User: The target is a DUF2486 family protein from Microvirga: MNREQQAARVEKIVTTIAERAVSVPPDHRSAYIQDEVEKVRQAFLQTYEADEGLRACAMAFVDKMSGWIEARVHALETEAEAVGKTEADEGRTEPHS

The starting design is a 63-residue minibinder: SLIDEKETKKAMLNLMKHKGIKNKKDMEKFVKELEKLIKEHKDNEIIVVFLQWVIYNLKKIFS

The predicted pose of the binder on its target:
């Protein structure tokens, strides 16, 4: 598998979880992300219980994925705030003469 | 980040130590084993992506 195909698969998983997270109320968003990441972590721990080498790699992979999800959620949150602010400013700017 | 690449390399070197991978031929044999695991987990997208990530990074070390 080439680099573009691998990057696309990683990006799809990260984006799917991040988009779901931003649909969750803001005060529950962090808990949602943690729950999804923990499900993945536990699946890897169970799958590779007897394989220390792959288990350690899987834990490193989960940590990287968690960071990518957090970064994507932050980007989506920032984009949503910018759009909302722009729309509000436009709606409040009215000519008076 | 640069730290993420260093941590990835450390994980691969640790895996190579645990699997007894000393050269490119050892790595290629282990990659074939990982490809079999990918077929076994074909319905679990996250495991498939993980194993492909391992294959990619092992090949990168021996490139």
């Amino acid at each position: 598998m080439n680099r573009e195909q691998q990057a696309a698969r990683v990006e799809k998983i990260v984006t799917t979880i991040a988009e779901r997270a931003v649909s969750v109320p803001p005060d529950h968003r962090s808990a949602y992300i943690q729950d999804e990441v923990e499900k993945v972590r536990q699946a890897f721990l169970q799958t590779y219980e007897a394989d220390e080498g792959l288990r350690a790699c899987a834990m490193a992979f989960v940590d990287k994925m968690s960071g990518w999800i957090e970064a994507r959620v932050h980007a989506l949150e920032t984009e949503a705030e910018a759009v909302g602010k722009t729309e509000a400013d436009e709606g409040r700017t009215e000519p008076h003469s | 980040s640069l730290i993420d690449e260093k941590e990835t390399k450390k994980a691969m070197l640790n895996l190579m130590k645990h699997k007894g991978i000393k050269n490119k031929k050892d790595m290629e044999k282990f990659v074939k084993e990982l490809e079999k695991l990918i077929k076994e987990h074909k319905d679990n997208e996250i495991i498939v992506v993980f194993l492909q990530w391992v294959i990619y990074n092992l090949k990168k070390i021996f490139s």

Where do they meet?

Reply: The site is mostly helical. The binder's third helix lies against a hydrophobic surface that includes target Val10, Ile13, Phe44 and Phe61, while its first helix covers target Gly53, Leu54 and Cys57. All structures and binding effects discussed here are computed predictions rather than measurements.

User: The first trial changes the binder with His18→Arg and Ile46→Phe. His18 touches target Glu52 and Gly53, and Ile46 meets target Ile13, Phe44, Phe61 and Met65. What happens?

Reply: The pair scores below the start, which remains the incumbent, the design each trial builds on. Arg18 touches target Gly53 and Ala56, while Phe46 gains target Ile17 and Val40 but loses Phe61. The ring may fit less well, though either change could be responsible.

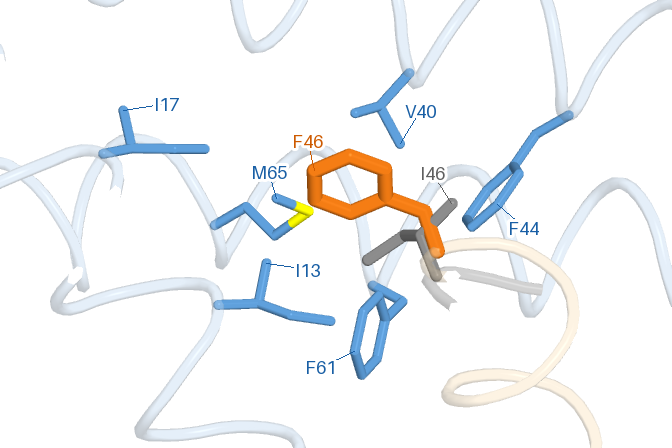
Ile46→Phe near target Ile13, Val40 and Phe44, with the old side chain gray, the new one orange and target residues blue. In every panel, a dashed line is a polar contact in that particular model; the text counts only contacts that most of the models share.

User: What about Leu2→Tyr and Ile3→Tyr, at loop positions with no steady target contact?

Reply: This design is predicted to bind more tightly and becomes the incumbent. Neither tyrosine settles against the target in this model, so contacts don't explain the gain.

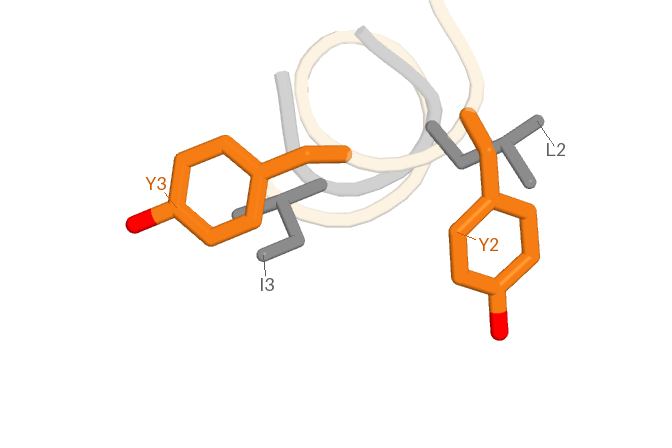
Leu2→Tyr and Ile3→Tyr, with no target residue close enough to draw.

User: Next come Phe50→Tyr, Gln52→Thr, Trp53→Asn and Tyr56→Gln in the third helix. Phe50 sits among target Phe44, Tyr48, Leu54, Cys57, Ala58 and Phe61. Gln52 grazes target Gln6 and Arg9, Trp53 meets target Phe61 and Lys64, and Tyr56 hydrogen-bonds to target Arg3.

Reply: Together they are expected to reduce affinity greatly. Tyr50 hydrogen-bonds to the target backbone at Cys57 and Ala58, while Thr52, Asn53 and Gln56 touch target Met1, Gln6 and Asn2, respectively. The new bonds probably cannot repay burying a hydroxyl and removing the tryptophan.

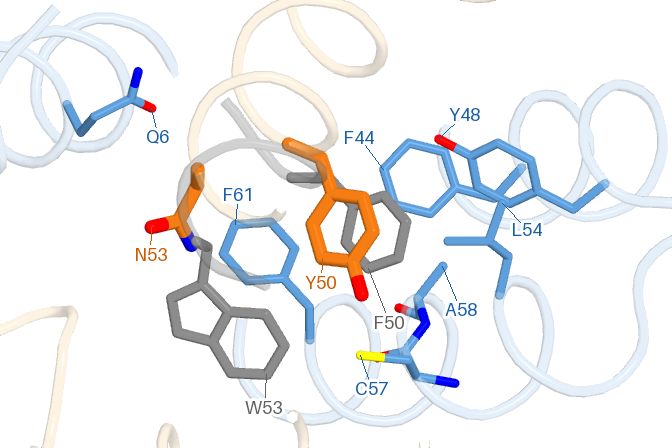
Phe50→Tyr and Trp53→Asn with target Gln6, Cys57 and Phe61.

User: And Gln52→Tyr alone, replacing that light contact with target Gln6 and Arg9?

Reply: It scores above the incumbent and is kept. Tyr52 rests against target Met1 and Gln6, suggesting that a ring covers this edge better.

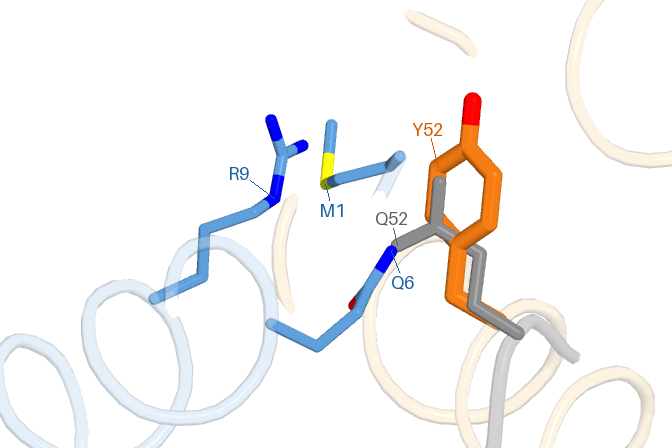
Gln52→Tyr beside target Met1, Gln6 and Arg9.

User: How do Lys9→Arg, Ala11→Ile, Glu28→Lys and Ile55→Lys fare? Only Ala11 reaches the target, brushing its Ala60.

Reply: The set is predicted to be beneficial, and all four carry forward. Ile11, in the first helix, lies against target Cys57 and Ala60, while the others make no lasting contact. Added hydrophobic packing is plausible, but its effect isn't isolated.

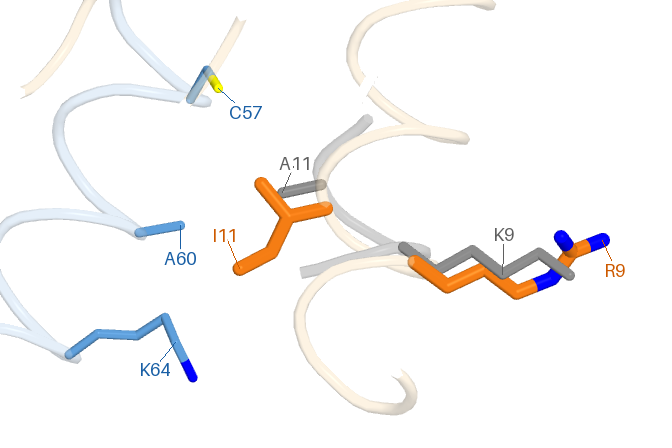
Ala11→Ile and Lys9→Arg with target Cys57, Ala60 and Lys64.

User: What of Tyr3→Asn and Asp4→Ser? In the incumbent, Tyr3 now touches target Ala7 and hydrogen-bonds to target Gln6, and Asp4 skims target Lys64.

Reply: The variant is predicted to bind more weakly. Ser4 hydrogen-bonds to target Lys64, but Asn3 is disengaged, and Tyr2 loses the contacts it has acquired with target Val10, Glu11 and Trp68. Tyr3 may help seat the loop.

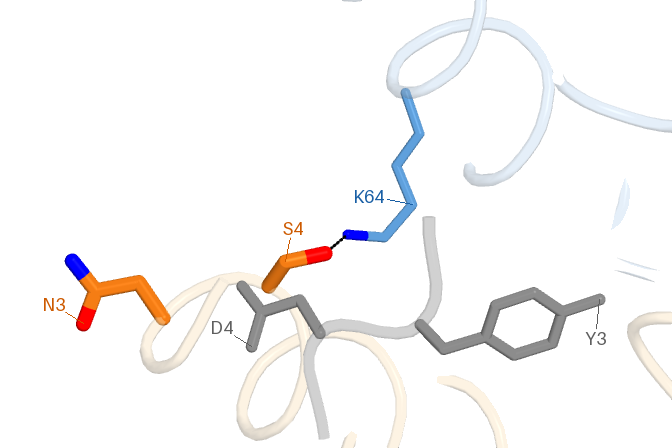
Tyr3→Asn and Asp4→Ser near target Lys64, with the old binder laid onto the new pose.

User: Consider Ile11→Leu, Tyr52→Gln and Trp53→Phe. Ile11 contacts target Cys57 and Ala60, Tyr52 target Met1 and Gln6, and Trp53 target Phe61 and Lys64.

Reply: This scores far below the incumbent. Leu11 only brushes its neighbors, Gln52 makes a backbone hydrogen bond to target Gln6, and Phe53 keeps just target Phe61. Undoing Tyr52 likely contributes, alongside thinner packing elsewhere.

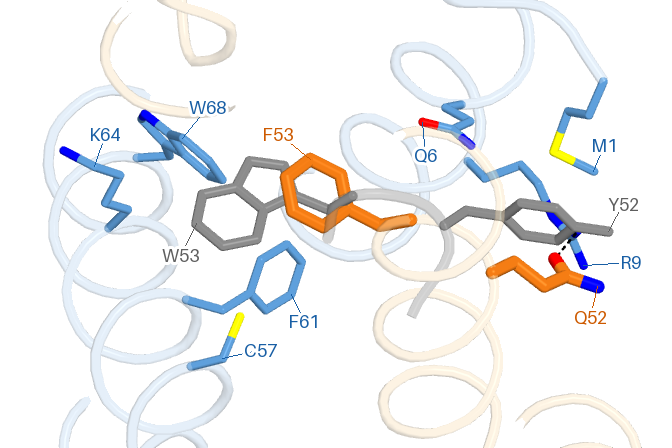
Trp53→Phe and Tyr52→Gln with target Met1, Gln6, Phe61 and Lys64.

User: What about Glu7→Arg and Ile46→Arg? Glu7 forms a salt bridge with target Lys64, and Ile46 touches target Ile13 and Val40.

Reply: They are predicted to be strongly deleterious. Arg7 loses the bridge and grazes target Asp63, while Arg46 retains only target Val40. A charge on this hydrophobic patch is probably costly.

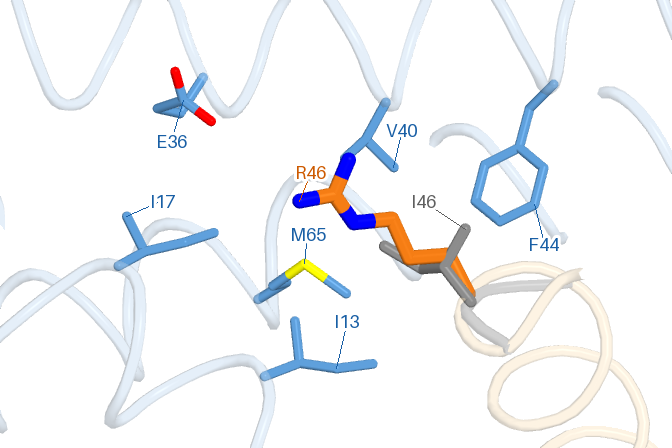
Ile46→Arg among target Ile13, Val40 and Phe44.

User: Take Tyr2→Arg, Leu37→Trp, Val49→Tyr and Lys60→Tyr. Tyr2 lies against target Ala7, Val10, Glu11 and Trp68, and Val49 against target Arg9, Val10 and Ile13. Leu37 skims target Leu54, and Lys60 has no steady partner.

Reply: Predicted binding is much weaker. Arg2 disengages, although Trp37 meets target Leu54, Tyr49 adds target Phe61 and Tyr60 grazes target Arg3. Losing the loop's ring or crowding position 49 could outweigh those additions.

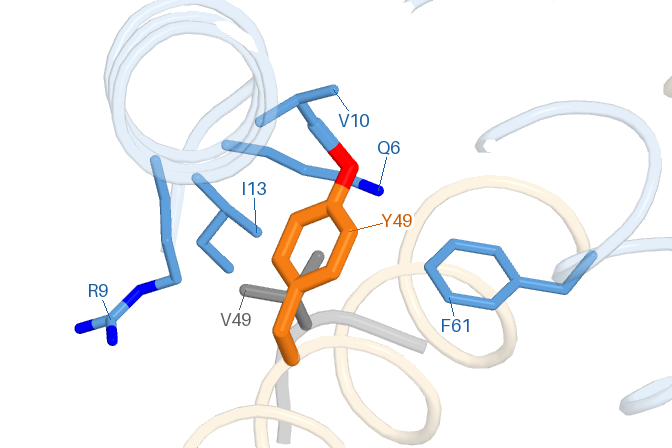
Val49→Tyr with target Arg9, Val10, Ile13 and Phe61.

User: And Asn14→Ala with Tyr52→Arg? Asn14 brushes target Ala56, while Tyr52 covers target Met1 and Gln6.

Reply: These are expected to reduce affinity. Ala14 has no steady contact. Arg52 touches target Met1 and Arg9, and binder Glu45 shifts its salt bridge from target Arg9 to Lys12. Repulsion between the arginines is a likely factor.

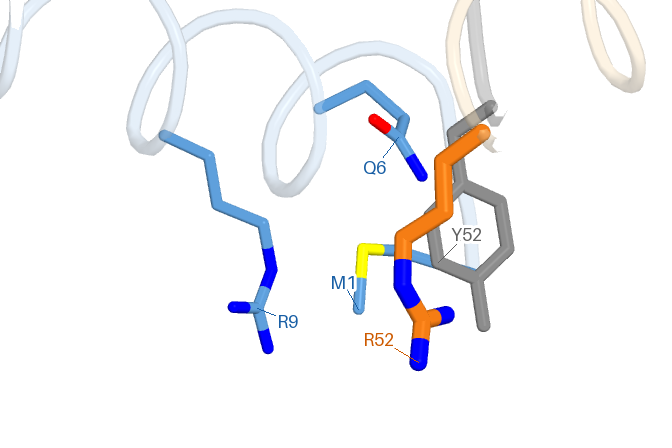
Tyr52→Arg beside target Met1, Gln6 and Arg9.

User: Now Tyr2→Asp, Asp4→Trp, Glu45→Ser and Tyr56→Ser. Tyr2 occupies the patch around target Trp68, Asp4 skims target Lys64, Glu45 pairs with target Arg9, and Tyr56 touches target Arg3.

Reply: The combination scores far below the incumbent. Trp4 meets target Lys64, but Asp2 and Ser56 lose contact, and Ser45 only grazes target Ile13. One new ring apparently cannot replace two tyrosines and that salt bridge.

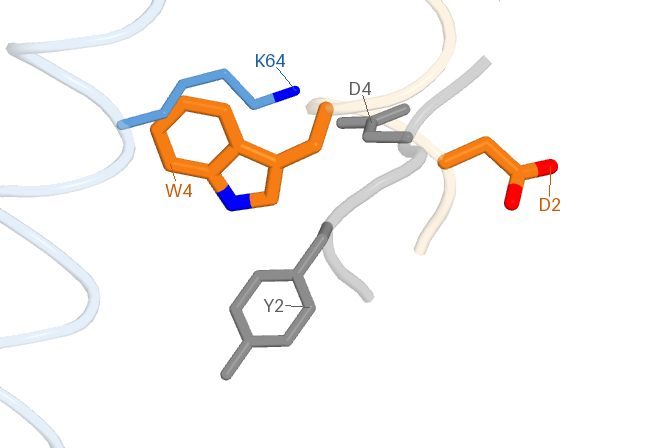
Tyr2→Asp and Asp4→Trp near target Lys64, with the old binder laid onto the new pose.

User: What follows from Leu34→Phe, Glu45→Ile and Phe50→Ser? Leu34 brushes target Leu54, Glu45 bridges to target Arg9, and Phe50 fills the pocket lined by target Phe44, Tyr48 and Phe61.

Reply: The design is predicted to bind far more weakly. It cannot be placed reliably on the target, so its contacts are unknown. Emptying the hydrophobic pocket is a reasonable suspect.

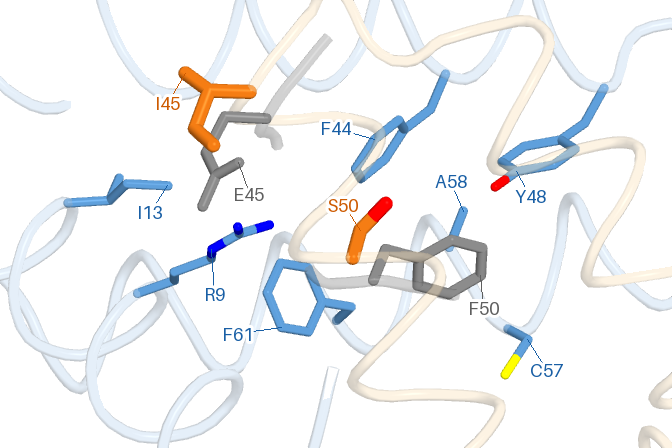
Phe50→Ser and Glu45→Ile with target Arg9, Phe44, Tyr48 and Phe61.

User: How about Ile47→Trp alone? The isoleucine touches target Phe44 and Thr47.

Reply: It is expected to reduce affinity sharply. Trp47 keeps both partners and adds target Glu49, but binder Ile46 loses target Ile13, and binder Phe50 loses target Tyr48. The bulk seems to unseat its neighbors.

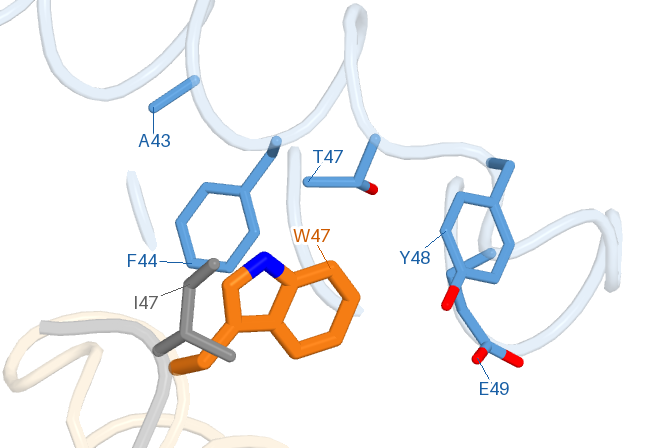
Ile47→Trp beside target Phe44, Thr47 and Glu49.

User: Next are Tyr2→Asn, Leu15→Val and Phe50→Leu. Tyr2 lies by target Trp68, Leu15 covers target Gly53, Leu54 and Cys57, and Phe50 occupies the aromatic pocket.

Reply: This trial scores far below the incumbent, with no trustworthy bound arrangement. Shrinking three contact residues may remove too much packing, even though two stay hydrophobic.

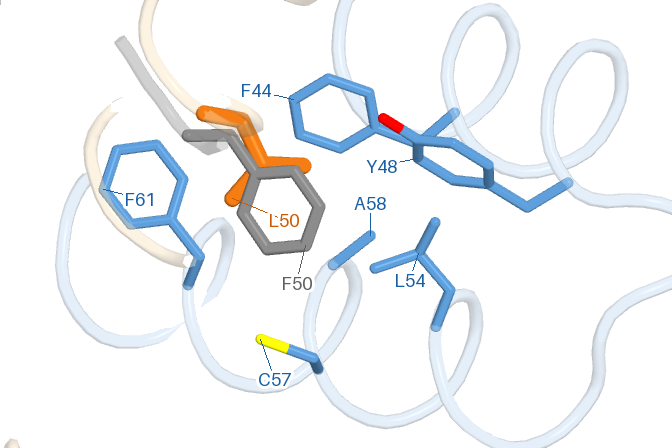
Phe50→Leu among target Phe44, Tyr48 and Phe61.

User: What about Glu7→Gln, Leu15→Met, His18→Arg and Phe50→Met? Glu7 pairs with target Lys64, Leu15 and His18 share target Gly53, and Phe50 sits in its pocket.

Reply: The set is predicted to be highly deleterious. Gln7 loses the bridge, Met15 loses target Leu54, and Arg18 keeps only target Gly53. Met50 stays in the pocket without reaching target Leu54 or Cys57. Flexible methionine may fill it less well, though the other losses could matter too.

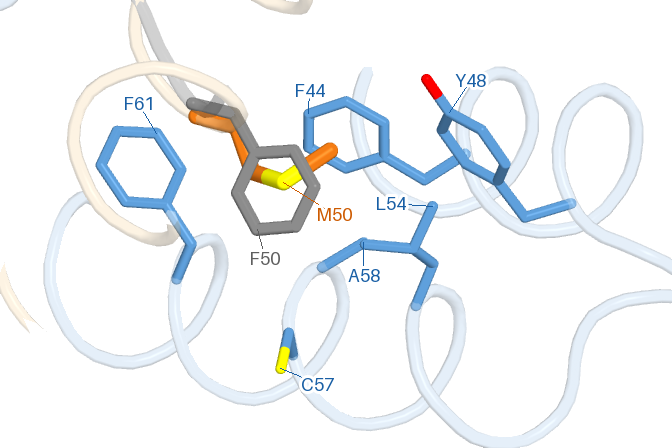
Phe50→Met with target Phe44, Leu54, Cys57 and Phe61.

User: And Tyr2→Phe, removing just the hydroxyl from the ring against target Ala7, Val10, Glu11 and Trp68?

Reply: The variant is predicted to bind more weakly. Phe2 holds no steady contact, and binder Tyr3 loses target Ala7. The hydroxyl appears to help position the loop, although no specific hydrogen bond accounts for that.

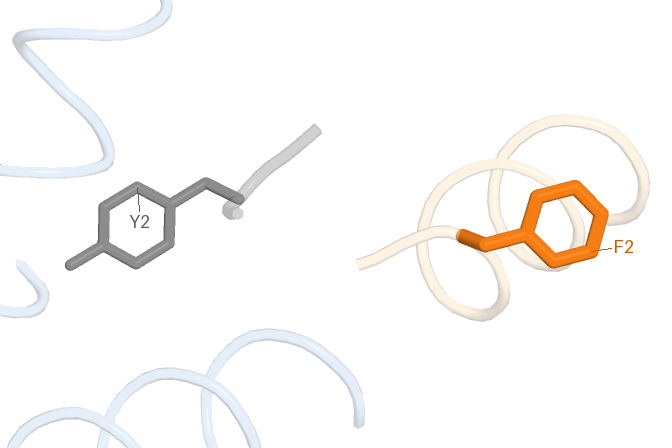
Tyr2→Phe, with the old binder laid onto the new pose and no target residue close enough to draw.

User: What does His18→Tyr do, where histidine touches target Glu52 and Gly53?

Reply: It is predicted to be neutral, so His18 stays. Tyrosine touches the same residues, suggesting that either ring suffices.

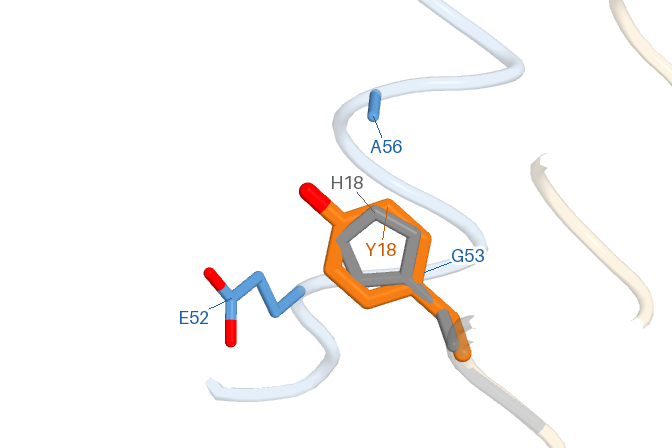
His18→Tyr beside target Glu52, Gly53 and Ala56.

User: Consider Tyr2→Glu, Tyr52→Phe and Tyr56→Glu. On the target, these tyrosines respectively touch the Trp68 patch, Met1 and Gln6, and Arg3.

Reply: The result scores below the incumbent. Phe52 preserves its contacts, but neither glutamate finds a steady partner, so the cost more likely arises at positions 2 or 56.

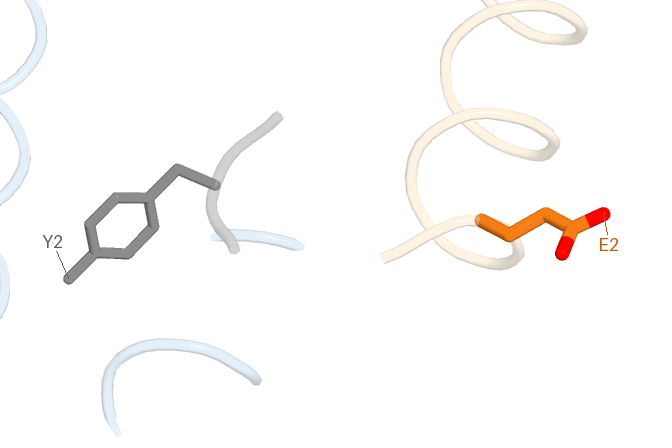
Tyr2→Glu, with the old binder laid onto the new pose and no target residue near enough to show.

User: How do Val49→Ala, Val54→Ile and Tyr56→Ile fare? Val49 meets target Arg9, Val10 and Ile13, Val54 grazes target Cys57, and Tyr56 touches target Arg3.

Reply: They are expected to enhance affinity and are kept. Ala49 gives up target Ile13, Ile54 settles against target Cys57, and Ile56 meets target Gln6 and Ala7. Binder Trp53 gains target Val10 and leaves Lys64. A smaller residue at 49 may let the helix sit closer, but the three effects can't be separated.

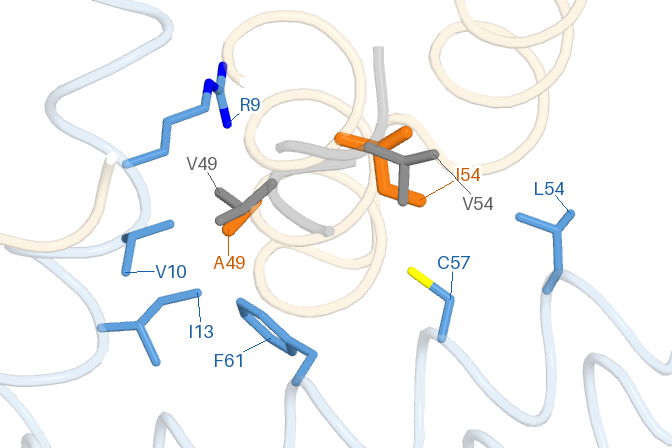
Val49→Ala and Val54→Ile with target Arg9, Val10, Ile13 and Cys57.

User: Which design is best overall?

Reply: That one, which scores far above the start. It carries Leu2→Tyr, Ile3→Tyr, Lys9→Arg, Ala11→Ile, Glu28→Lys, Val49→Ala, Gln52→Tyr, Val54→Ile, Ile55→Lys and Tyr56→Ile, and its interface is confidently predicted.

Its sequence is: SYYDEKETRKIMLNLMKHKGIKNKKDMKKFVKELEKLIKEHKDNEIIVAFLYWIKINLKKIFS

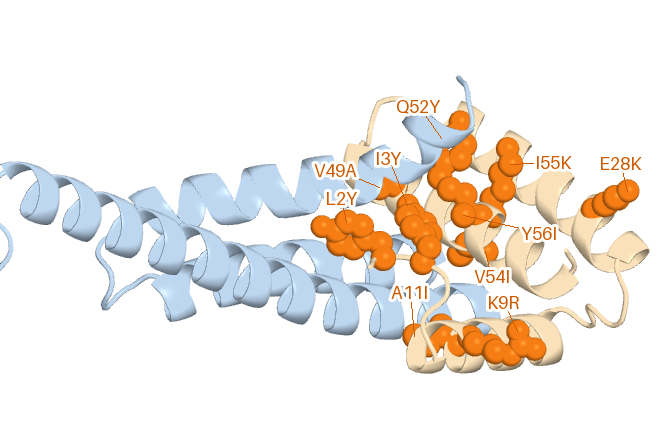
The final complex, with the target pale blue, the binder pale orange and side chains that differ from the start as orange spheres.

User: What does this target want from a binder?

Reply: The predictions favor a hydrophobic third helix, with Phe50 among target Phe44, Tyr48 and Phe61, and Trp53 against target Val10, Phe61 and Trp68. Around them, they favor isoleucines at binder positions 46, 47, 54 and 56, a small residue at 49 and a ring at 52. In the first helix, Ile11 and Leu15 cover target Cys57, and position 18 accepts histidine or tyrosine. Tyrosines suit loop positions 2 and 3, while binder Glu7, Lys19 and Glu45 complement target Lys64, Asp51 and Arg9.

Single changes support the preferences at binder positions 2, 18, 47 and 52, and the rest are inferred from combined changes and modelled contacts. The predictions disfavor designs that replace Tyr2, Phe50 or Trp53, put large rings at 46, 47 or 49, or place arginine at 46 on the hydrophobic patch or at 52 beside target Arg9.